# Engineering an antibody Fv against a retrotransposon gag domain

The target sequence came from a retrotransposon gag domain-containing protein of Austropuccinia psidii MF-1: MKVLEFFDGTQPFKVRSFIQSCQLIFHNDPENFSQDGKKVLYATSFLIGRAAKWIEPYLPNLTNQDPNYLLNSWKLFESQLLTLFGDPSEVRKAESELDSLRMKEGGNVLLYIA

The starting Fv paired a heavy chain (HC) with a light chain (LC): VH: QVQLTESGPGLVAPSQSLSITCTVSGFSLSSFRMHWVRQPPGKGLEWLVVIIIGDHAIYNSALKSRLSISKDNSKSQVFLKMNSLQTDDTAMYYCARMRYNGYWGQGTTLTVSS VL: DIELTQSPATLSVTPGDSVSLSCRASQSVDDLLHWYQQKSHESPRLLIKYADELESGIPSRFSGSGSGTDFTLSINSVETEDFGMYFCQQSESLEFTFGGGTKLEIK

Predicted complex (target, then binder):
């Protein structure tokens, strides 16, 4: 059984596997992870190096209830993690896929922005 | 006000075990990583261990076989245990919240002597 | 397993002098290098984080520079309360490490 590995942000190919490992943990313990805030806080505890530096300014404001605040949304956290530490070619590929979805779906693209 | 306070036995015989406690106030242990650092008399600082939100820990690899860390969030306490003490384990032991701001306790002295 | 080498081991100065302390890492730590001050019988005190960011409450005569493997802590016009030990610390790797320290002492 694979244990969640610490994420330092130096290996872009590991971003998606880190996210997937977190999501498996949340799925297997839904009682503790009923709120996005708890999910994001758990994931931040495995950030080291550059990744820890990134999240540090947000942590003093744990009581912020704005749904657009990074620590309150797993989707925003995941999206920023991919943007900041992910493979640049994967970001361009995702942008291209979003543009294609906009033309095909008539504007239902917001659900797929990373 | 953030405060960290270490407490321990002071004097311990060789081959025995150390158990020291860090009591915190002004923040929740459920939201922050906690570190232990030691300093032998007249020498530099040696990082020992960090404990994270899920009670997972990263240990100094040279000392890992002798160290364990735990916490009790409800008591706001972090516990360090070190087995098989030797005279060169004599040091000041600090707990610290290093990730966000440099909050350190005043330290507790351990002397290992027969 | 990142080794931090501080130089000089001891720096003797007169109050009012400006000084620089060196920290060299055995491999790149990017900007994840921090500076601490430790006065006699006190806990370490964070001065500079992330190579060049002054910690809140630290006098502006302290500054940091560097990236990668070579880092400098500078003190412009040393004051009597600045004498003590200075340590660098890296947070790039899983295991944090400290340098061996530089003693800043009165000449």
């Amino acid at each position: 059984m694979k244990v969640l590995e610490f994420f330092d942000g130096t290996q872009p190919f590991k971003v998606r596997s880190f996210i997937q490992s977190c999501q498996l943990i949340f799925h297997n313990d839904p009682e503790n992870f009923s709120q996005d805030g708890k999910k994001v806080l758990y994931a931040t505890s495995f950030l080291i190096g550059r990744a820890a530096k990134w999240i540090e300014p947000y942590l003093p404001n744990l009581t912020n209830q704005d749904p657009n605040y990074l620590l309150n949304s797993w989707k925003l956290f995941e999206s920023q993690l991919l943007t900041l530490f992910g493979d640049p070619s994967e970001v361009r590929k995702a942008e291209s896929e979003l543009d294609s979805l906009r033309m095909k779906e008539g504007g239902n693209v917001l659900l797929y922005i990373a | 006000q953030v405060q960290l306070t270490e407490s321990g036995p002071g004097l311990v015989a060789p081959s025995q075990s150390l158990s020291i406690t860090c009591t915190v106030s002004g923040f929740s242990l459920s939201s922050f990583r906690m570190h232990w650092v030691r300093q032998p008399p007249g020498k530099g600082l040696e990082w020992l261990v960090v404990i994270i939100i899920g009670d997972h820990a990263i240990y100094n690899s040279a000392l890992k076989s002798r160290l364990s860390i735990s916490k009790d969030n409800s008591k706001s306490q972090v516990f360090l245990k070190m087995n098989s003490l030797q005279t060169d384990d004599t040091a000041m032991y600090y707990c610290a919240r290093m990730r966000y701001n440099g909050y350190w306790g005043q330290g507790t002295t351990l002397t290992v002597s027969s | 397993d990142i080794e931090l080498t501080q130089s000089p081991a001891t720096l003797s100065v007169t109050p009012g002098d400006s000084v620089s302390l060196s920290c060299r890492a055995s491999q790149s730590v990017d900007d994840l290098l921090h500076w601490y001050q430790q006065k006699s019988h006190e806990s370490p005190r964070l001065l500079i984080k992330y190579a060049d960011e002054l910690e809140s409450g630290i006098p502006s005569r302290f500054s940091g520079s560097g990236s990668g493997t070579d880092f400098t802590l500078s003190i412009n016009s040393v004051e009597t309360e600045d004498f003590g030990m200075y340590f660098c610390q890296q947070s790039e790797s899983l295991e944090f490490t400290f340098g061996g320290g530089t003693k800043l002492e009165i000449k």

The site combined helical target residues, including Ser45, Phe46, Lys53 and Glu56, with loops bearing Phe6 and Leu47 to Gly49. Binder residues are labelled HC or LC, and all others are the target's. Numbering is sequential along each chain, not by an antibody scheme. All structures and binding outcomes were predicted rather than measured.

## 1. LC L32A

LC L32A shortened a CDR-L1 leucine that rested against target Gly49, Arg50 and Lys53. With this mutation, the modelled complex seemed far more loosely bound. No reliable pose emerged, but alanine may have been too small to support this part of the interface.

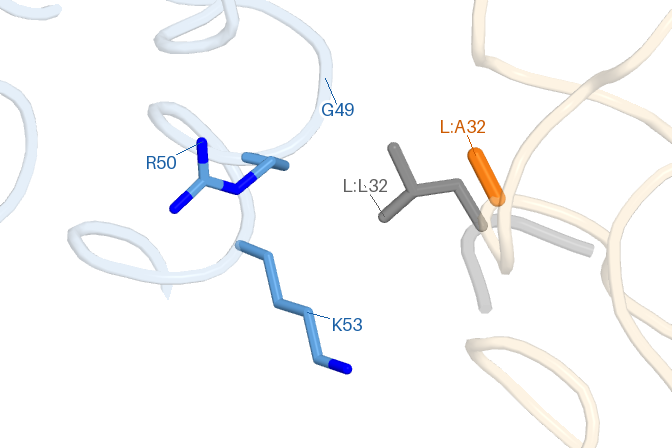
LC L32A is shown with the old side chain gray, the new one orange, and target Gly49, Arg50 and Lys53 blue. Throughout, dashed lines are the polar contacts of just the one model drawn; the text counts only contacts that most of the models share.

## 2. HC R99H

HC R99H replaced a CDR-H3 arginine that grazed target Leu47, Ala52 and Glu56. In this mutant, predicted recognition was intact, and the parent sequence was kept. Histidine only brushed Glu56, while HC Phe32 gained packing against Pro60 and HC Arg33 lost its hydrogen bond to the Ser45 backbone. These shifts may have balanced out.

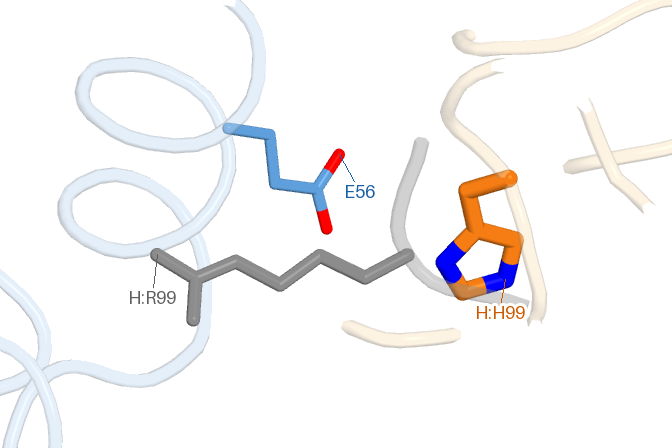
HC R99H is shown near target Glu56, with the old binder superimposed on the new pose.

## 3. LC Y50P

LC Y50P removed a CDR-L2 tyrosine that lay against target Lys53 and Glu56 and hydrogen-bonded to the latter. Against the parent sequence, the mutant was predicted to be a far poorer binder. It could not be placed confidently. Proline lacks the aromatic ring and hydroxyl, and might also have distorted the loop.

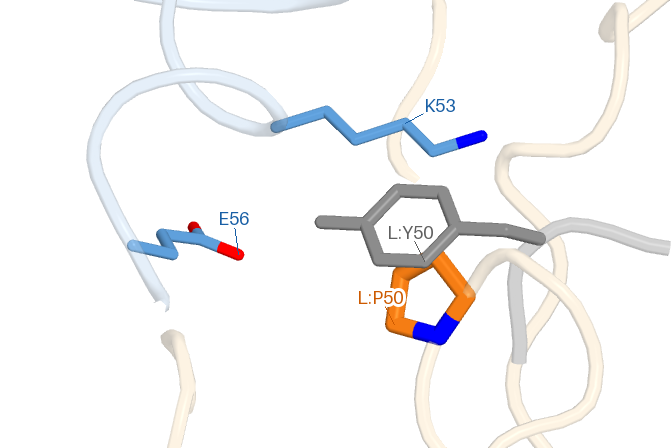
LC Y50P is shown beside target Lys53 and Glu56.

## 4. LC L32G

LC L32G removed the side chain touching target Gly49, Arg50 and Lys53 altogether. The prediction classed this mutant as strongly affinity-reducing. As with alanine, the pose was uncertain, suggesting that the position needed some nonpolar bulk.

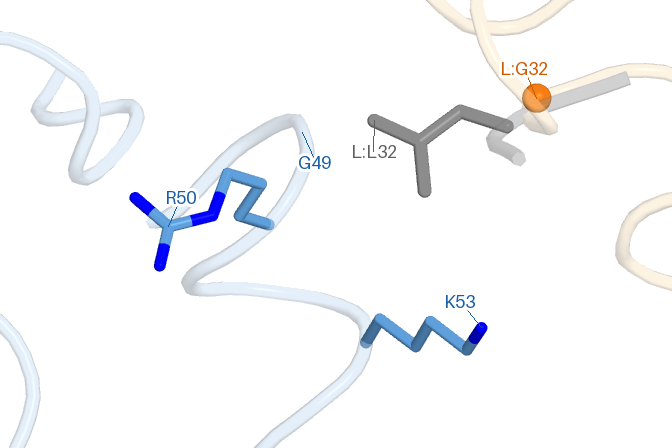
LC L32G is shown with target Gly49, Arg50 and Lys53.

## 5. LC Y50S and E53W

In CDR-L2, LC Y50S replaced the tyrosine on target Lys53 and Glu56, and LC E53W replaced a glutamate that skimmed Lys53. On evaluation, this mutant was predicted to bind far more weakly than the parent sequence. No dependable pose was found. Losing the tyrosine was a plausible cause, although the bulky tryptophan could have contributed.

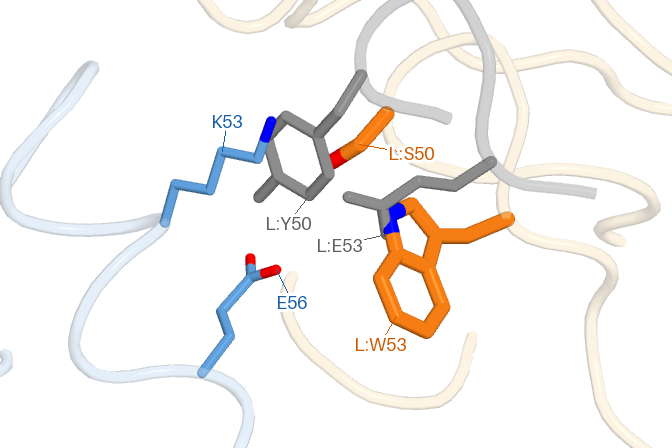
LC Y50S and E53W are shown with target Lys53 and Glu56.

## 6. HC I52T and I58G, LC L32V

In CDR-H2, HC I52T changed a residue touching target Phe6, Ser45 and Phe46, and HC I58G one touching Phe6. LC L32V shortened the leucine on Gly49, Arg50 and Lys53. With these mutations, the modelled complex seemed far more tightly bound, and the mutant became the parent sequence.

Threonine kept the same partners, glycine scarcely reached Phe6, and valine retained only Gly49. HC Val50 now met Phe6, the HC Ile53 backbone hydrogen-bonded to Ser45, and HC Arg99 bonded to the Leu47 backbone. HC Arg33 lost its Thr44 bond, and LC Leu94 left Ile48. Smaller side chains may have let the Fv settle better, but no single mutation could be credited.

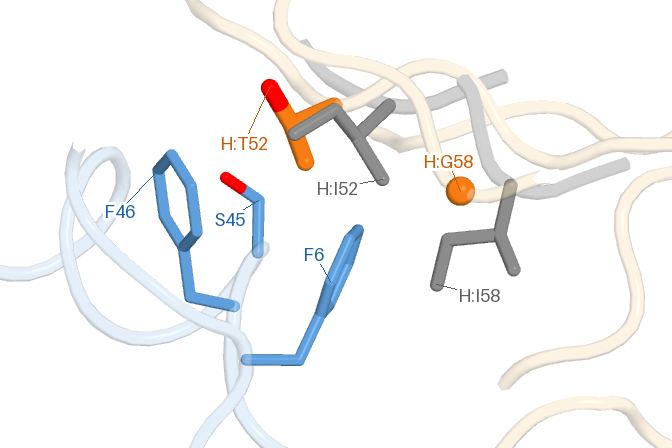
HC I52T and I58G are shown with target Phe6, Ser45 and Phe46.

## 7. HC R33V

HC R33V replaced the CDR-H1 arginine that leaned on target Ser45 and hydrogen-bonded to the Ser45 and Leu47 backbone. In this mutant, predicted recognition was far poorer. Valine kept the packing but neither bond, and HC Ile53 lost its Ser45 bond. New polar contacts, from HC His56 to Leu4 and LC Glu92 to Arg50, apparently could not replace arginine's hold on the backbone carbonyls.

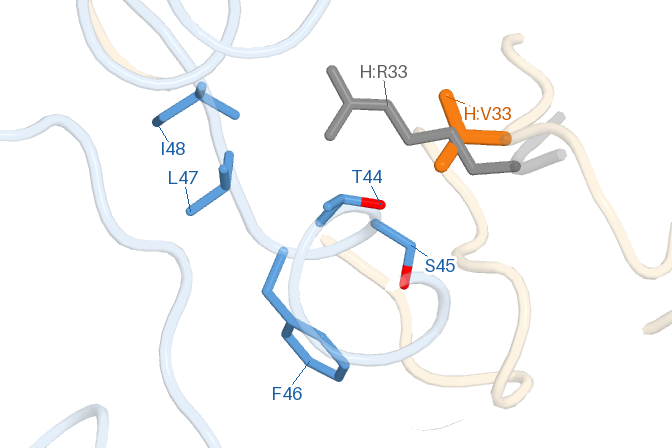
HC R33V is shown beside target Thr44 through Ile48.

## 8. HC R99Y

HC R99Y changed an arginine that now touched target Leu59 and hydrogen-bonded to the Thr44 and Leu47 backbone. Predicted binding was essentially unchanged against the parent sequence, which was retained. Tyrosine kept the Thr44 bond and lay against Ala52, Ile55 and Leu59, while HC Ile53 reached Tyr42. Added packing perhaps offset the lost bond.

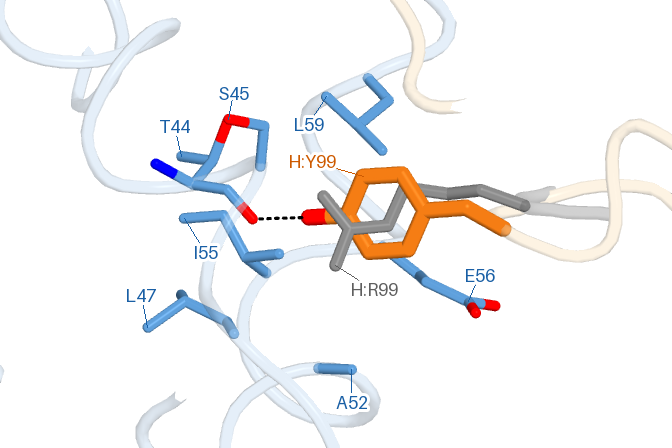
HC R99Y is shown with target residues including Thr44, Ala52, Ile55 and Leu59.

## 9. HC S31Y, LC Y50D

HC S31Y enlarged a CDR-H1 serine that brushed target Leu41 and Leu62, and LC Y50D replaced the tyrosine on Lys53 and Glu56. The computed classification was strongly affinity-reducing. HC Tyr31 packed against both leucines, while LC Asp50 still touched Lys53 but put negative charge near Glu56. HC Arg99 gained a salt bridge to Glu56 but lost its backbone bonds, and HC Ile53 lost its Ser45 bond. Repulsion and the missing ring were likely causes, though neither mutation was tested alone.

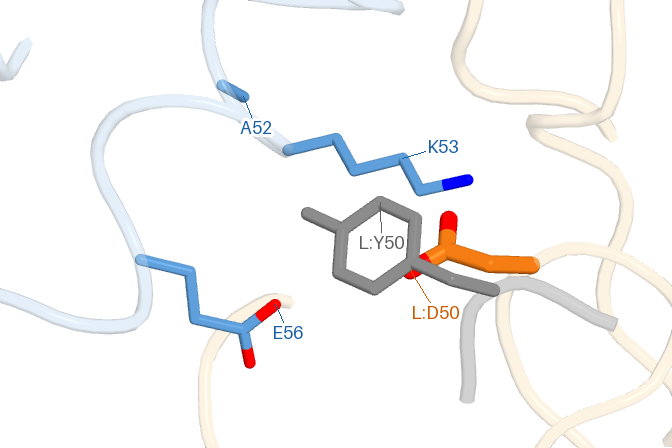
LC Y50D is shown with target Ala52, Lys53 and Glu56.

## 10. HC Y100G

HC Y100G removed a CDR-H3 ring that rested on target Glu56 and Leu59. When evaluated, this mutant was predicted to bind more strongly than the parent sequence, and replaced it. Glycine preserved the position's backbone hydrogen bond to Glu56 but added nothing, so the contacts did not explain the gain.

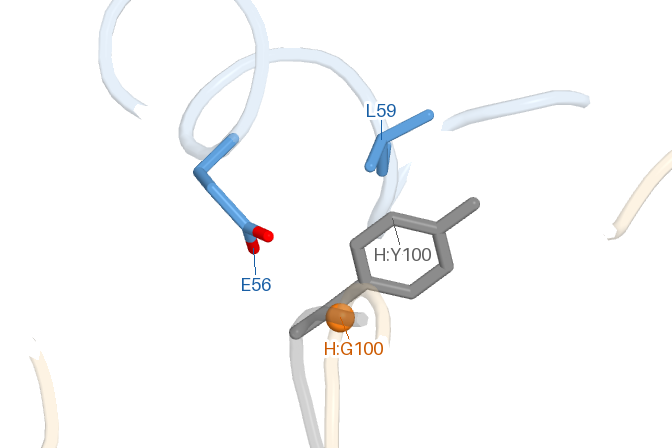
HC Y100G is shown beside target Glu56 and Leu59.

## 11. HC H56E and R99M

HC H56E replaced a CDR-H2 histidine touching target Val3, Phe6 and Phe46. HC R99M replaced the arginine that bonded to the Thr44 and Leu47 backbone and contacted Ile55 and Leu59. With both, the modelled complex seemed more tightly bound, and the pair was carried forward. HC Glu56 packed only against Phe46, and HC Met99 against Thr44, Ala52 and Leu59. Methionine may have suited this largely nonpolar patch, but its contribution was not isolated.

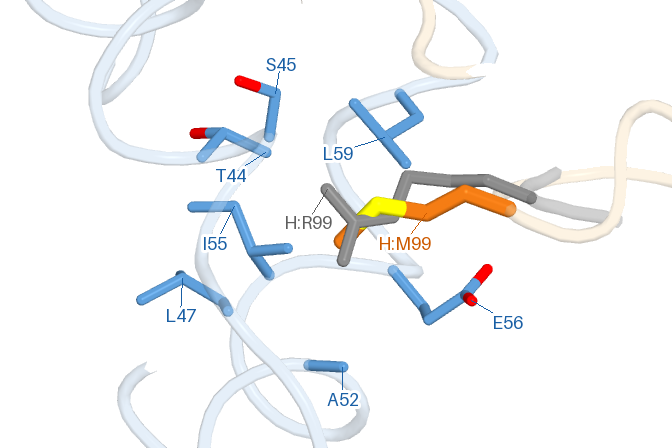
HC R99M is shown with target residues including Thr44, Leu47, Ala52 and Leu59.

## 12. LC D30E and L94D

LC D30E lengthened a CDR-L1 aspartate salt-bridged to target Arg50, and LC L94D replaced a CDR-L3 leucine on Phe6. In this mutant, predicted recognition was about the same, and the parent sequence stood. Both contacts survived, suggesting some latitude at these positions.

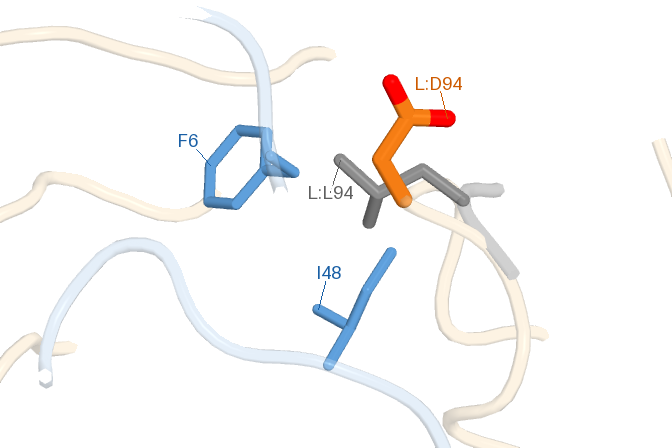
LC L94D is shown with target Phe6 and Ile48.

## 13. HC M98L, LC D30N

HC M98L changed a CDR-H3 methionine that grazed target Glu56, and LC D30N neutralized the aspartate paired with Arg50. The mutant was predicted to match the parent sequence and was not adopted. Leucine made no lasting contact, and asparagine hardly touched Arg50. However, HC Phe32 met Leu59, HC Met99 met Glu56, and LC Glu92 no longer lay near the like-charged Asp8, possibly compensating for the lost salt bridge.

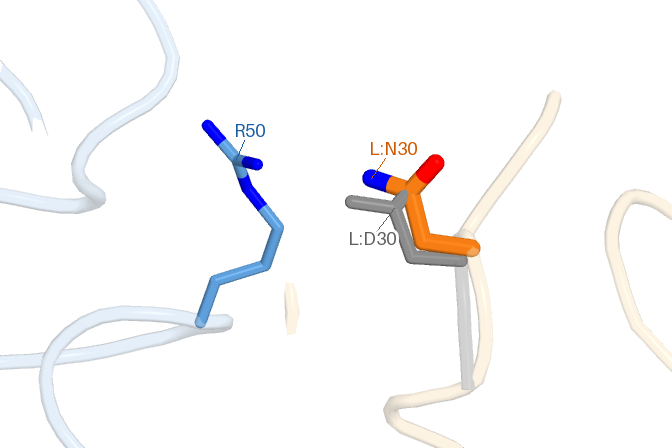
LC D30N is shown beside target Arg50.

## 14. HC G58P

HC G58P replaced the glycine that scarcely reached target Phe6. The prediction classed this mutant as affinity-neutral, and it was not kept. Proline packed against Phe6, so extra contact here apparently added little.

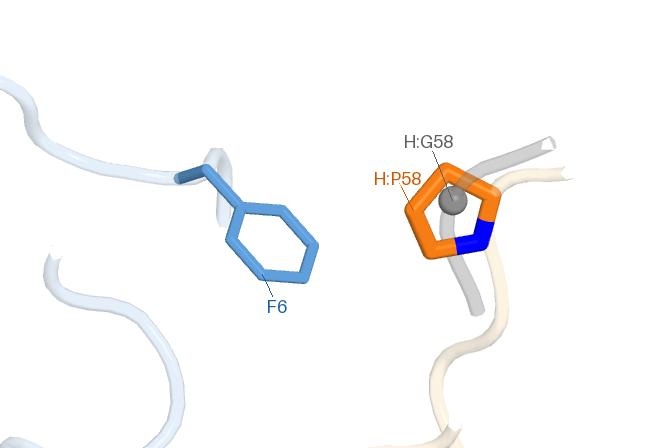
HC G58P is shown beside target Phe6.

## 15. HC R33D, LC E92N and F96V

HC R33D reversed the charge of the residue bonded to the target Ser45 and Leu47 backbone. In CDR-L3, LC E92N neutralized a glutamate near Asp8, and LC F96V removed a ring on Ile48. On evaluation, the mutant was expected to bind far more weakly than the parent sequence.

Aspartate touched Ser45 without either bond, asparagine made only glancing contacts, and valine made no steady ones. HC Val50, HC Ile53 and HC Met99 also lost interactions. The result echoed HC R33V and implicated the arginine, although the LC mutations may have contributed.

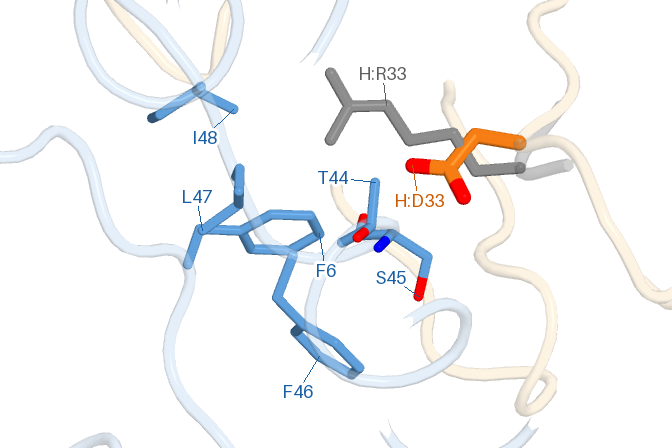
HC R33D is shown with target Phe6 and Thr44 through Ile48.

## 16. HC M99R, LC V32F

HC M99R reverted the methionine on target Thr44, Ala52 and Leu59, and LC V32F enlarged the valine on Gly49. With these mutations, the modelled complex seemed more loosely bound. Yet arginine regained its Thr44 and Leu47 backbone bonds, phenylalanine covered Gly49, Arg50 and Lys53, and HC Ile53 reached Tyr42. The contacts did not account for the loss, though crowding or the cost of burying a charge might have.

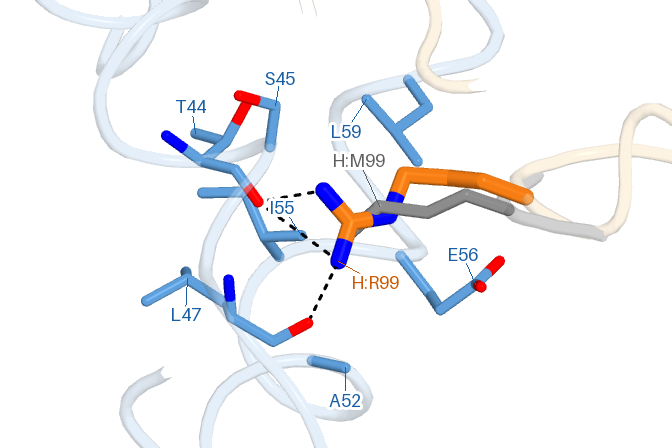
HC M99R is shown with target residues including Thr44, Leu47, Ala52 and Leu59.

## 17. HC S31V and G54L

HC S31V changed the serine skimming target Leu41 and Leu62, and HC G54L a CDR-H2 glycine skimming Tyr42. In this mutant, predicted recognition was poorer. Valine packed against both leucines, and HC Leu54 against target Phe33 and Tyr42, which left the decline unexplained. The loop may have needed glycine's flexibility.

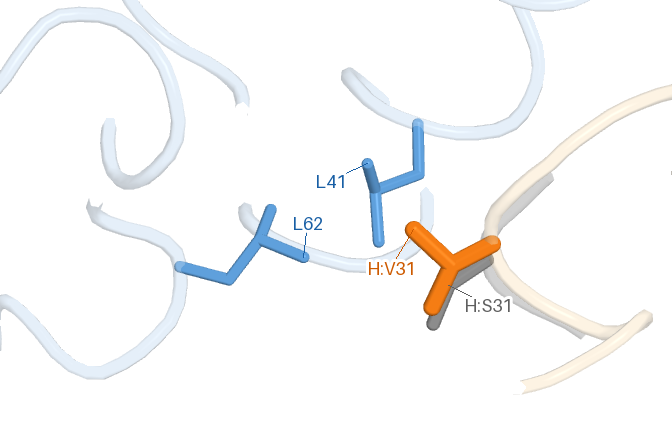
HC S31V is shown with target Leu41 and Leu62.

## What the target wants from a binder

The best design was mutant 11, predicted to bind far better than the start and modelled with a confident interface. It carried HC I52T, H56E, I58G, R99M and Y100G, together with LC L32V.

Its sequence was: VH: QVQLTESGPGLVAPSQSLSITCTVSGFSLSSFRMHWVRQPPGKGLEWLVVITIGDEAGYNSALKSRLSISKDNSKSQVFLKMNSLQTDDTAMYYCARMMGNGYWGQGTTLTVSS VL: DIELTQSPATLSVTPGDSVSLSCRASQSVDDVLHWYQQKSHESPRLLIKYADELESGIPSRFSGSGSGTDFTLSINSVETEDFGMYFCQQSESLEFTFGGGTKLEIK

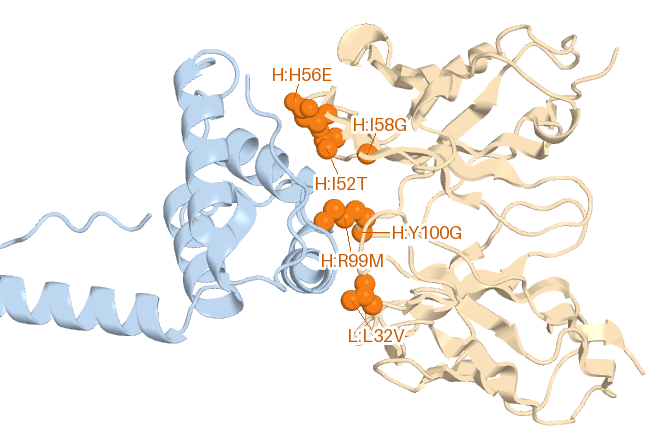
The final complex is shown with the target pale blue, the binder pale orange, and side chains that differ from the start as orange spheres.

The predictions favored two anchors: HC Arg33, donating hydrogen bonds to the target backbone at Ser45 and Leu47, and LC Tyr50, lying against Lys53 and Glu56. Salt bridges from LC Asp31 to Lys53 and LC Lys49 to Glu56 were present but never varied, while that from LC Asp30 to Arg50 appeared dispensable.

Around these anchors, the predictions favored modest side chains: glycine at HC 100 and, as a group, HC Thr52, HC Gly58 and LC Val32. HC 99 tolerated varied chemistry, with methionine preferred in combination with HC Glu56.

They disfavored replacing either anchor or shrinking LC 32 to alanine or glycine. On evidence from paired mutations only, they also disfavored an acid facing target Glu56 and added bulk at LC 32, HC 31 or HC 54. More contacts did not reliably mean better predicted binding.